Client: One glutamine stands out at this site, on a loop beside strands rich in leucine and phenylalanine. It belongs to a cyanovirin-N domain-containing protein from Strophariaceae, and I have a 91-residue minibinder against it.

The target sequence, possibly a single domain: MDLITCDDINEAPGSLLQPRQAASVCGATCTTHCFTPSGGGPDPNECHVIADALRFDSQNIAPVFQIGNGTSNIVSLTFSSCTSFFLNQASTPLNYCRTDFANVIDFVAPNCQATQNAHGGLCLADDGRWFIQVQHS

The starting binder: MKEERKKEAREFIKRLEKLQKKLNSGNTKEALSEVADLAKEIIDFLREEYGLPIYNSPITYILEGKGDKKVQFALGVIINFKVHLEKYLKQ

Predicted starting complex, target first:
């Protein structure tokens, strides 16, 4: 009859149990959705500048960055016509890799441009916890 | 019962599509407020019907952002919710 013994979970080092502990989403897949129709989108070359800056920062600052789950649940980067942001819609902080962010930007920007009848787009995490958007600044 | 909830999801999608068109027409302040209001309804719907635990909506960025960035954030919210509503409809 006794169905649940959760004492180990609740008694896991309580002072060390971090309910806001970040989850890693490095390497996680996302699915791209373009914003149709064409017109007024970012220049993919200028979005690539953002991607290269992320790759530089990965090597020179840290490969991982954190996105909070509170009022600071977005990390946004802008260069010229391009704004790219990561939005966390999960219940925990997330850790993401700068090189993954760069790779997503470099995929979304050219594959959601005017020649694809688009003006930017987003890549939605397959589990729904986050998305990356590429748009005109 | 499930069909009634699916009809509600289809109506949400239609409302999102109308707001996308309003954003493109240049009457953006009213449309942005309507997106923010609709997002609250959709968040509750998706949490209840799909189990998607959205705790941090971009509503504050829609309401407090500057100029053209508000419109672009709202477009992102619209697409994000349409994708999840469409996944719900395929269940």
């Amino acid at each position: 009859m006794d169905l649940i013994t959760c004492d180990d979970i609740n008694e896991a080092p309580g002072s060390l149990l971090q309910p806001r502990q970040a989850a890693s989403v490095c390497g996680a897949t996302c699915t791209t959705h373009c914003f149709t129709p064409s017109g007024g989108g970012p220049d993919p070359n200028e979005c690539h500048v953002i991607a290269d800056a992320l790759r530089f920062d990965s090597q020179n600052i840290a490969p991982v960055f954190q996105i909070g789950n509170g009022t600071s649940n977005i990390v946004s980067l802008t260069f010229s016509s391009c704004t790219s942001f990561f939005l966390n819609q999960a219940s925990t902080p997330l850790n993401y890799c700068r090189t993954d962010f760069a790779n997503v930007i470099d995929f979304v920007a050219p594959n959601c441009q005017a020649t694809q009848n688009a003006h930017g787009g987003l890549c939605l995490a397959d589990d729904g916890r986050w998305f990356i958007q590429v748009q005109h600044s | 019962m499930k069909e009634e909830r699916k009809k509600e999801a289809r109506e949400f999608i239609k409302r999102l599509e109308k707001l996308q068109k309003k954003l493109n027409s240049g009457n953006t302040k009213e449309a942005l407020s309507e997106v923010a209001d609709l997002a609250k309804e959709i968040i509750d719907f998706l949490r209840e019907e799909y189990g998607l635990p959205i705790y941090n909506s971009p509503i504050t960025y829609i309401l407090e952002g500057k100029g053209d960035k508000k419109v672009q954030f709202a477009l992102g919210v619209i697409i994000n919710f349409k994708v999840h509503l469409e996944k719900y409809l395929k269940q």

Consultant: That is target Q89. All structures here are computed, as is every gain or loss in binding, with no measurement to confirm them. In the starting model, binder N80 hydrogen-bonds to Q89, while its neighbours on helix 4 cover the target's strands. Each variant is compared with the incumbent, the best design so far.

Client: What happens with Y55V, N56M and F73L?

Consultant: The variant ranks lower. Originally, loop residue Y55 rests on target S91, N56 in helix 3 hydrogen-bonds to the target backbone at N69 and A90, and F73 in helix 4 meets target I74 and F85. Methionine cannot replace an amide's hydrogen bonds, but the variant has no reliable placement, so the cause stays open.

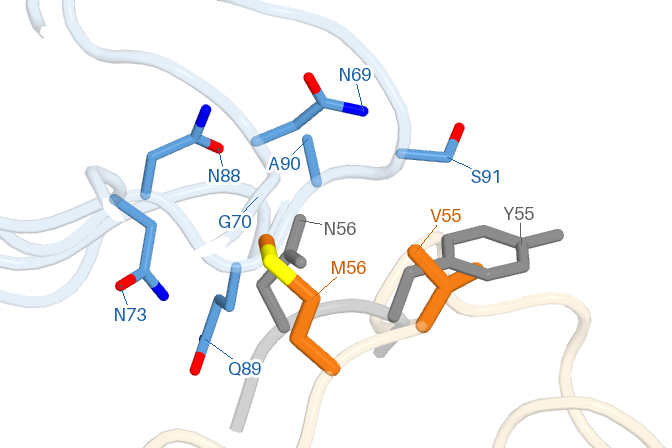
N56M and Y55V near target N69, A90 and S91, with old side chains gray, new ones orange and target residues blue. Each close-up shows one of several predicted models, with close polar atoms joined by dashes; a bond that most other predictions lack is treated as absent in the text.

Client: And N24E, I54M and Y55N?

Consultant: This one ranks higher and becomes the incumbent. E24 in helix 1 reaches target T36 and P37, where asparagine had no lasting contact. In the loop, M54 lies against target Q89, which isoleucine only grazed, and N55 trades target S91 for a hydrogen bond to target N73. The binder also shifts, and N56 loses its bonds to target N69 and A90, so no single mutation can take the credit.

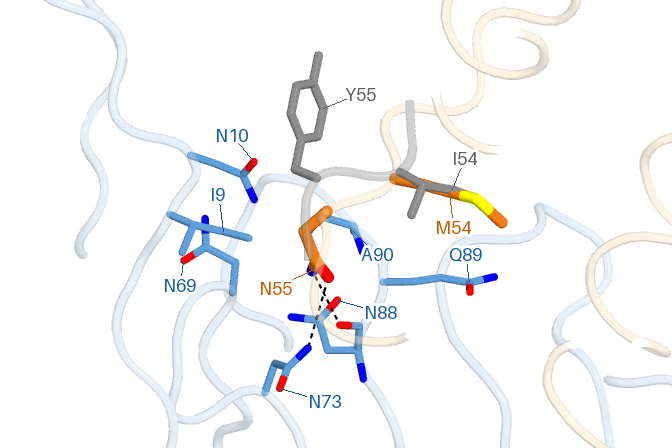
Y55N and I54M with target N69, N73 and Q89.

Client: What about F73M, V83L and H84T, all in helix 4?

Consultant: They rank far lower. In the incumbent, F73 sits against target F85 and L87, V83 against target L124, and H84 against target L124 and G128. Reshaping them together may spoil the fit to this hydrophobic surface, though the new pose is too uncertain to show how.

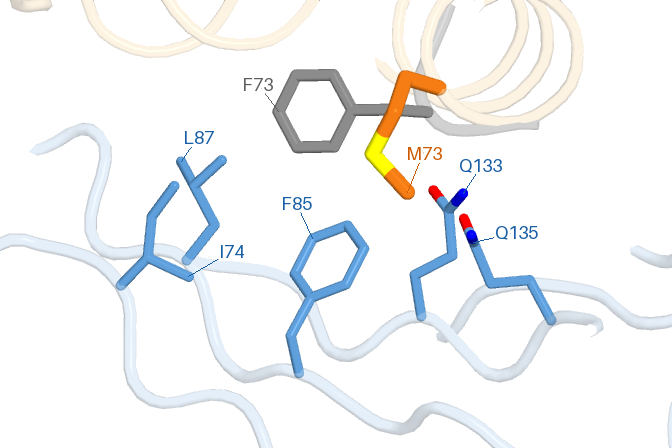
F73M with target I74, F85 and L87.

Client: How do G26E, N55S and L75F fare?

Consultant: The variant ranks far lower. Loop residue G26 has no persistent target partner, N55 bonds to target N73, and L75 in helix 4 touches target F35. Serine has less reach and phenylalanine needs more room, but without a dependable pose these are only possibilities.

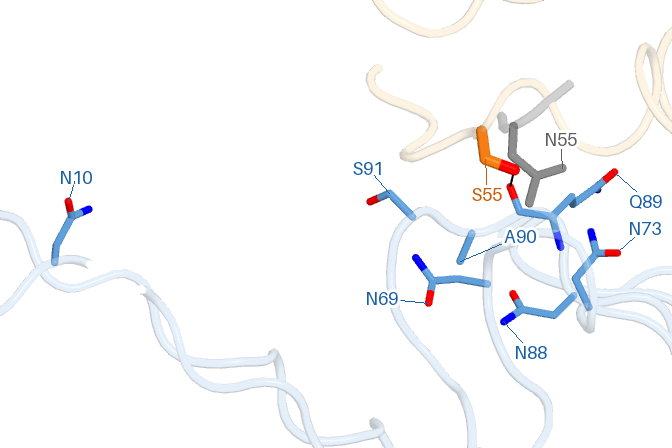
N55S with target N69, N73 and Q89.

Client: Suppose the mutations are P53G, K69A and Q72E.

Consultant: That ranks higher, and all three carry forward. In helix 4, E72 keeps the backbone hydrogen bond to target Q133, gives up target H136, and gains contact with target F35 and a hydrogen bond to target H119. A carboxylate is a plausible partner for histidine. In the loops, G53 only brushes target S91, where proline rested, and A69 drops the lysine's faint contacts. Their separate contributions are unknown.

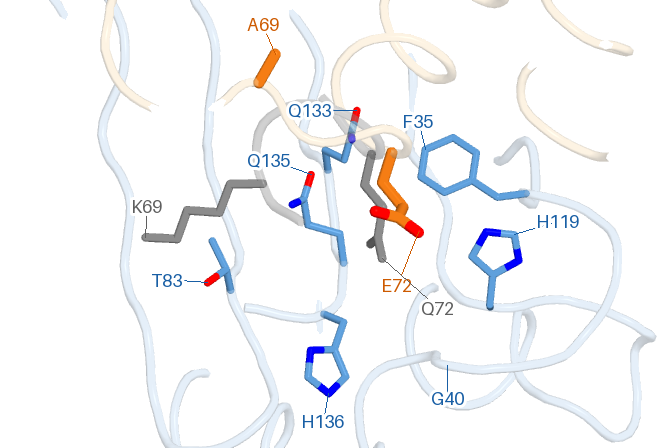
Q72E and K69A with target F35, H119, Q133 and Q135.

Client: What do I62V, K70Q and N80R do?

Consultant: Together they rank far lower. R80 keeps the bond to target Q89 and the contact with target F131, and adds target L122. Positions 62 in helix 3 and 70 in helix 4 lose only marginal contacts, while binder F73 exchanges target L87 for Q135. A long, charged side chain may be uncomfortable among those nonpolar residues, but arginine is not tested alone.

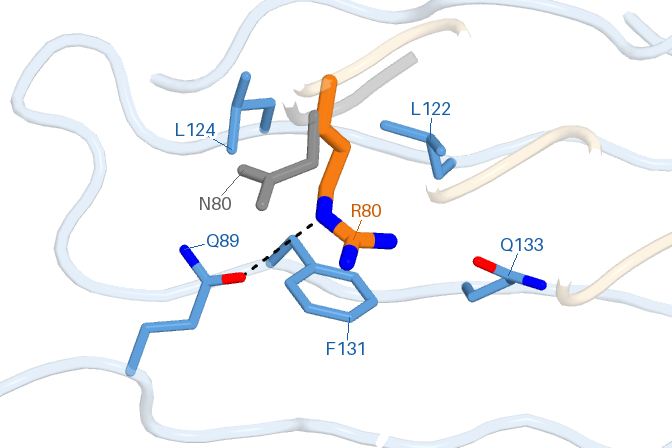
N80R with target Q89, L122 and F131.

Client: And E24G, L75M and N80K?

Consultant: This variant ranks far lower. The mutations replace side chains touching the target at T36, F35, and Q89 and F131, respectively. Glycine can loosen a helix, and lysine puts a charge at position 80, but no trustworthy pose emerges to check either idea.

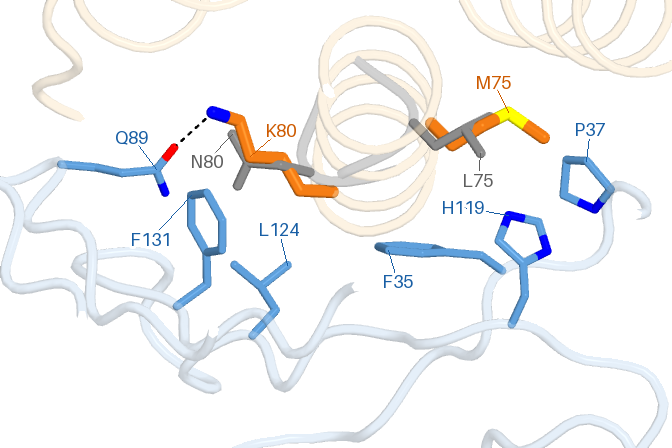
N80K and L75M with target F35, Q89 and F131.

Client: What does P58W do by itself?

Consultant: It ranks lower. This helix 3 proline only skims target G70 and N73, whereas tryptophan reaches target L87. The added contact does not explain the drop. Perhaps so large a ring is hard to accommodate between the two proteins.

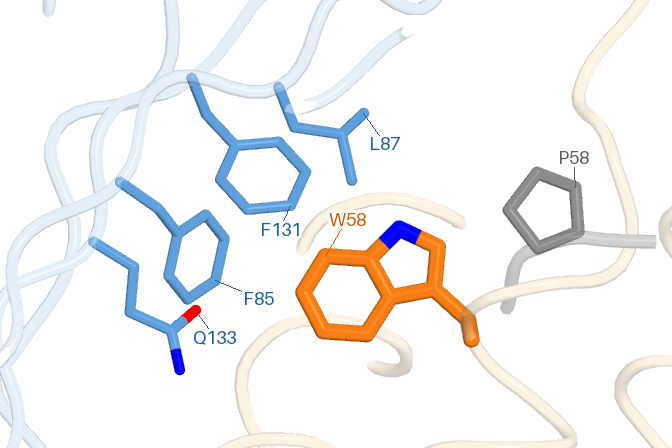
P58W with target F85, L87 and F131, the old binder laid onto the new pose.

Client: How about E72Y, F73L and N80L?

Consultant: The set ranks far lower. Y72 still lies against target H119 but no longer hydrogen-bonds to it, bonding instead to the backbone of target G40. L73 keeps target F85 and loses L87. L80 touches target Q89, L124 and F131, but its side chain cannot hydrogen-bond. I infer that extra nonpolar contact fails to repay these combined losses.

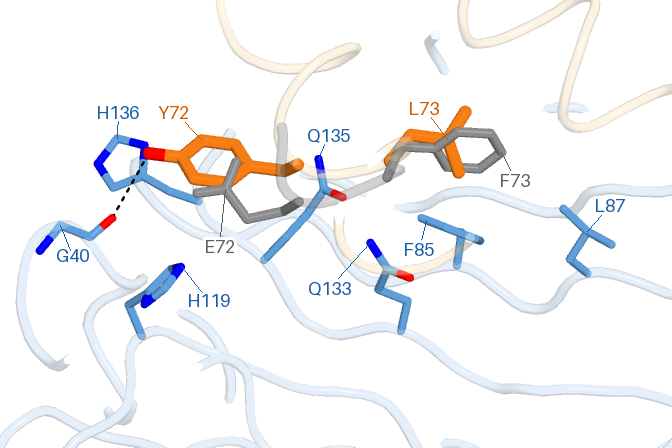
E72Y and F73L with target G40, F85, L87 and H119.

Client: And I79V alone?

Consultant: Valine ranks lower. In helix 4, isoleucine spans target H33, F35 and L122. Valine, one carbon smaller, no longer reaches F35, and binder E24 also loses target T36. This patch appears to need the longer hydrophobic side chain.

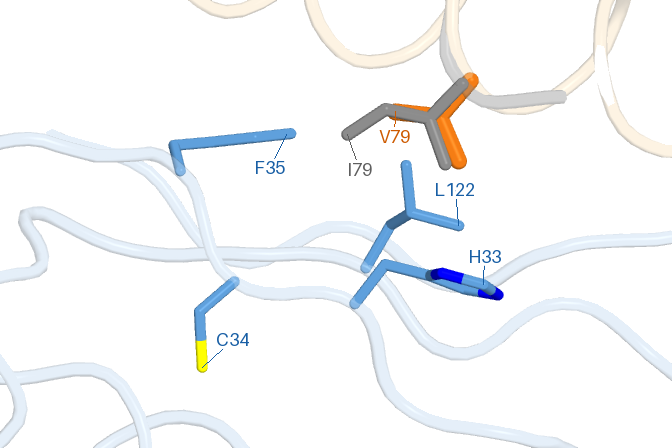
I79V with target H33, F35 and L122.

Client: Where do E24N, N55S and H84Y land?

Consultant: They rank far lower. Y84 keeps target L124 and G128 and adds hydrogen bonds to the target backbone at A125 and G128. Meanwhile N24 only brushes target T36, and S55 loses the bond that N55 makes, in this incumbent, to the backbone of target N69. Those losses may outweigh the gains, or tyrosine may itself fit poorly.

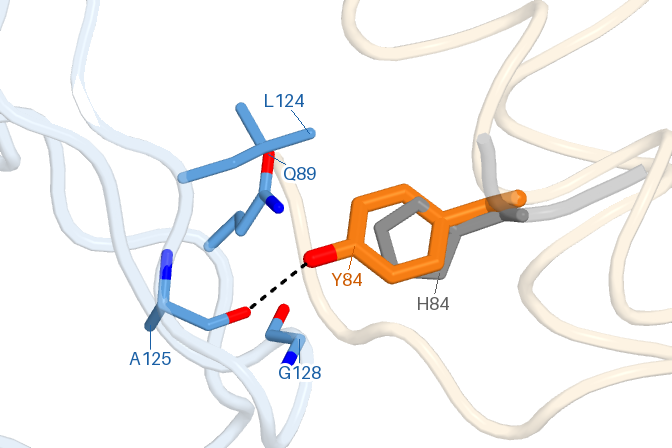
H84Y with target L124, A125 and G128.

Client: What of G53A, N80Q and K87R?

Consultant: The variant ranks far lower, and the contacts hardly explain it. Q80 retains target Q89 and F131 and adds L124. R87 in helix 4 bonds to the backbone of target D126, as lysine does, and A53 stays at the fringe. Even these conservative mutations are poorly tolerated together.

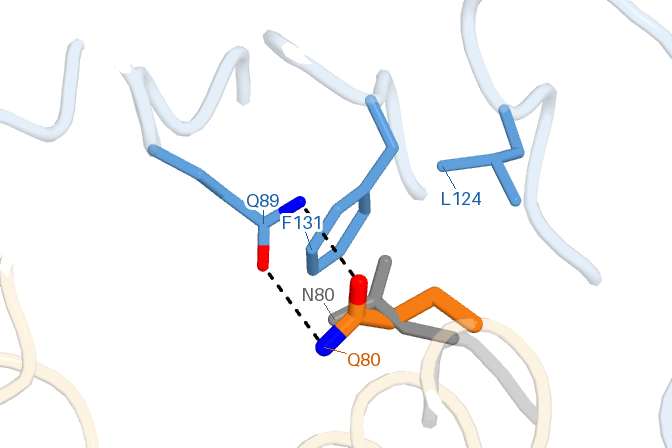
N80Q with target Q89, L124 and F131.

Client: What is the result for H84I alone?

Consultant: Isoleucine ranks higher and joins the incumbent. Histidine touches target L124 and G128, while I84 keeps a clear contact only with G128. Elsewhere, binder P58 gains target T71, K70 bonds to the backbone of target S137, and E24 loses target T36. A compact, nonpolar side chain may seat the helix better, which would fit the results with the polar threonine and bulky tyrosine, although both came with other mutations.

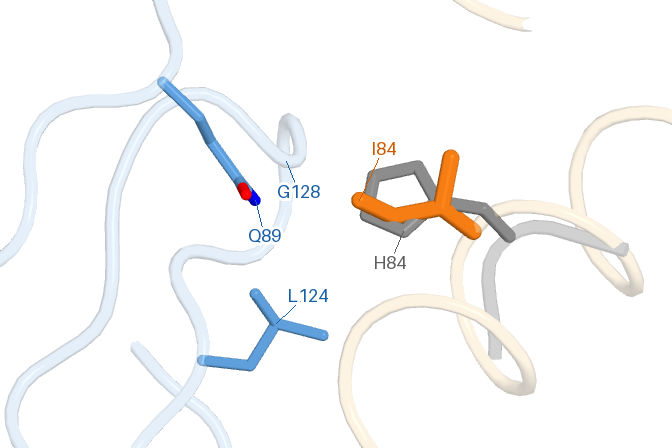
H84I with target Q89, L124 and G128.

Client: And S57T with K90A?

Consultant: The pair ranks higher and is kept. T57 in helix 3 rests against target T71, which serine did not hold, plausibly thanks to its added methyl group. Binder position 90, in helix 4, stays clear of the target either way. M54 gains target L87 and a backbone-to-backbone hydrogen bond with Q89, and V83 gains target H33, though E72 loses its bond to target H119. Neither mutation is isolated.

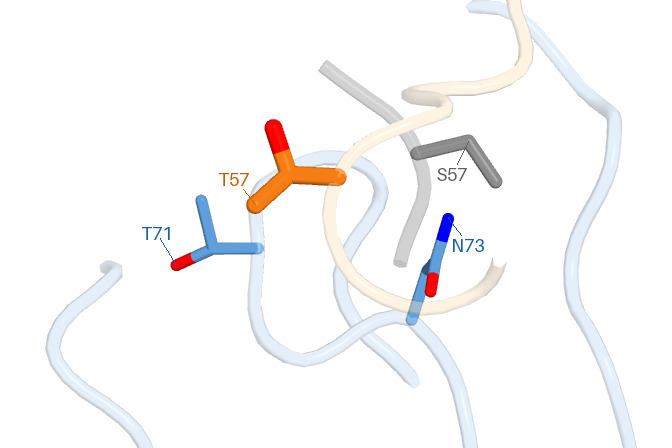
S57T with target T71 and N73.

Client: What if N55Y restores the original tyrosine?

Consultant: It ranks lower. Both side chains lie against target G70 and T71, but with tyrosine the backbone hydrogen bond to target N73 disappears. Nearby, binder L52 moves from target G128 and R129 to Q89, and M54 loses target L87. Asparagine seems to let the whole loop sit more favorably.

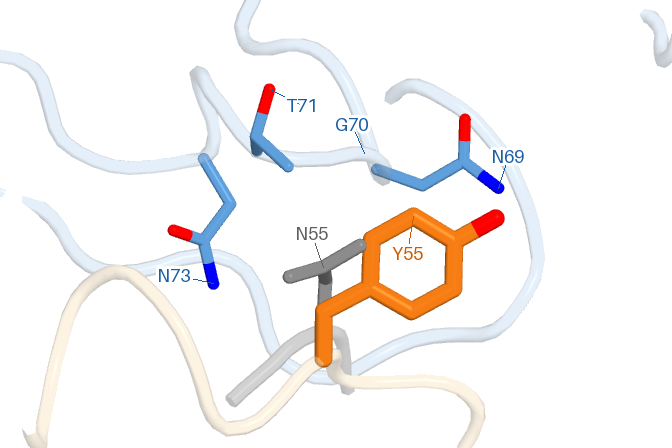
N55Y with target G70, T71 and N73.

Client: How do P58Q, F73Y and V77A compare?

Consultant: The variant ranks about level, so the incumbent stays. Q58 contacts target L87 and F131 in place of T71, N73 and I74. Y73 keeps target F85 but loses I74 and its backbone bond to target Q135. Position 77 in helix 4 has no regular target partner. Binder E24, N55 and T57 gain hydrogen bonds while L52 and M54 lose contacts, so the effects may cancel.

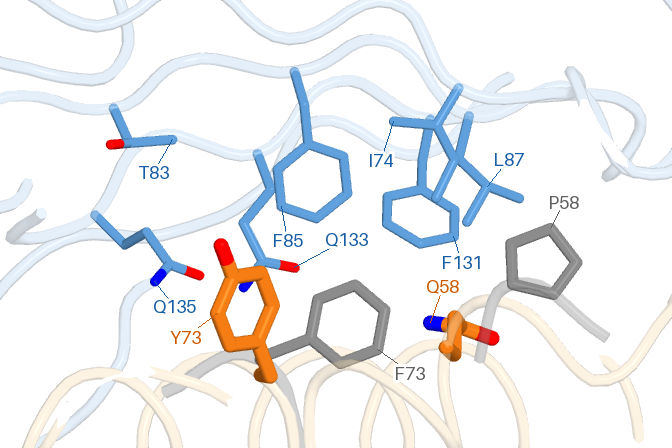
F73Y and P58Q with target I74, F85, L87 and F131.

Client: And A39S, D68E and F73Y?

Consultant: That combination ranks lower. Position 39 in helix 2 and loop position 68 stay off the target. Y73 again keeps target F85 while losing I74 and the bond to Q135. Binder E72 and L75 gain target F35, but L52 loses target G128 and R129, and M54 its backbone bond to Q89. The hydroxyl may be unhelpful here, although the level result with tyrosine shows that it can be tolerated.

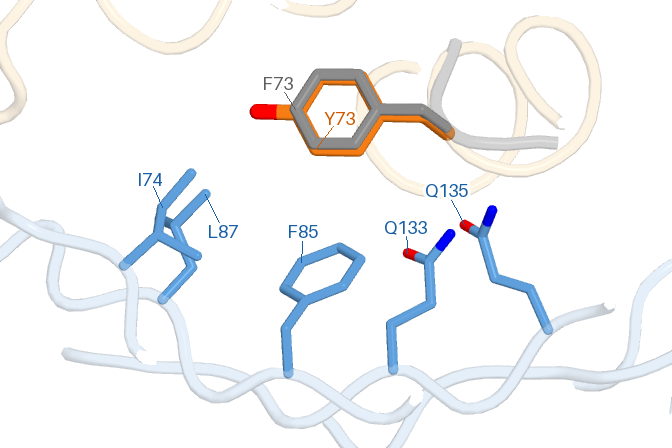
F73Y with target I74, F85 and Q135.

Client: Which design is best overall?

Consultant: The one carrying N24E, P53G, I54M, Y55N, S57T, K69A, Q72E, H84I and K90A. It ranks far higher than the start in predicted binding, and its interface is modelled with confidence.

Its sequence: MKEERKKEAREFIKRLEKLQKKLESGNTKEALSEVADLAKEIIDFLREEYGLGMNNTPITYILEGKGDAKVEFALGVIINFKVILEKYLAQ

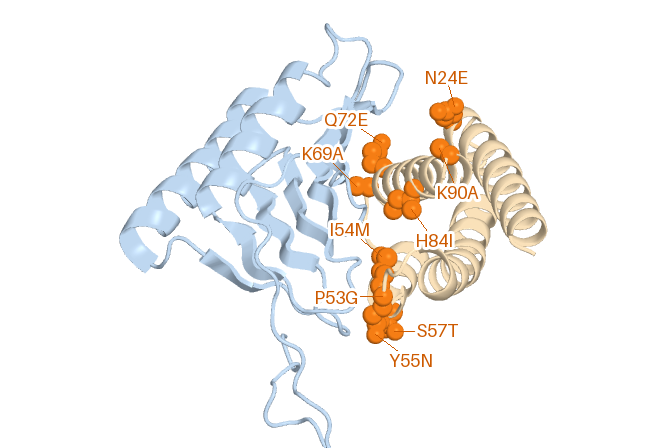
The whole final complex, with the target pale blue, the binder pale orange and side chains that differ from the start as orange spheres.

Client: So what does this target want from a binder?

Consultant: The predictions favor a helix with well-fitted hydrophobic side chains: F73 against target I74 and F85, I79 across target H33, F35 and L122, and V83 and I84 by target L124. Polar residues complete that face, with E72 beside target H119, N80 bonded to target Q89, and K87 bonded to the backbone of target D126. Alongside, they favor a loop whose G53 and M54 pair with the backbone of Q89, followed by compact N55, T57 and P58 around target T71.

The clearest things to avoid, from single mutations, are valine at 79, tyrosine at 55 and tryptophan at 58. Every variant replacing N80 ranks far lower, though always with other mutations, so asparagine is the cautious choice. Added contacts alone do not ensure better predicted binding.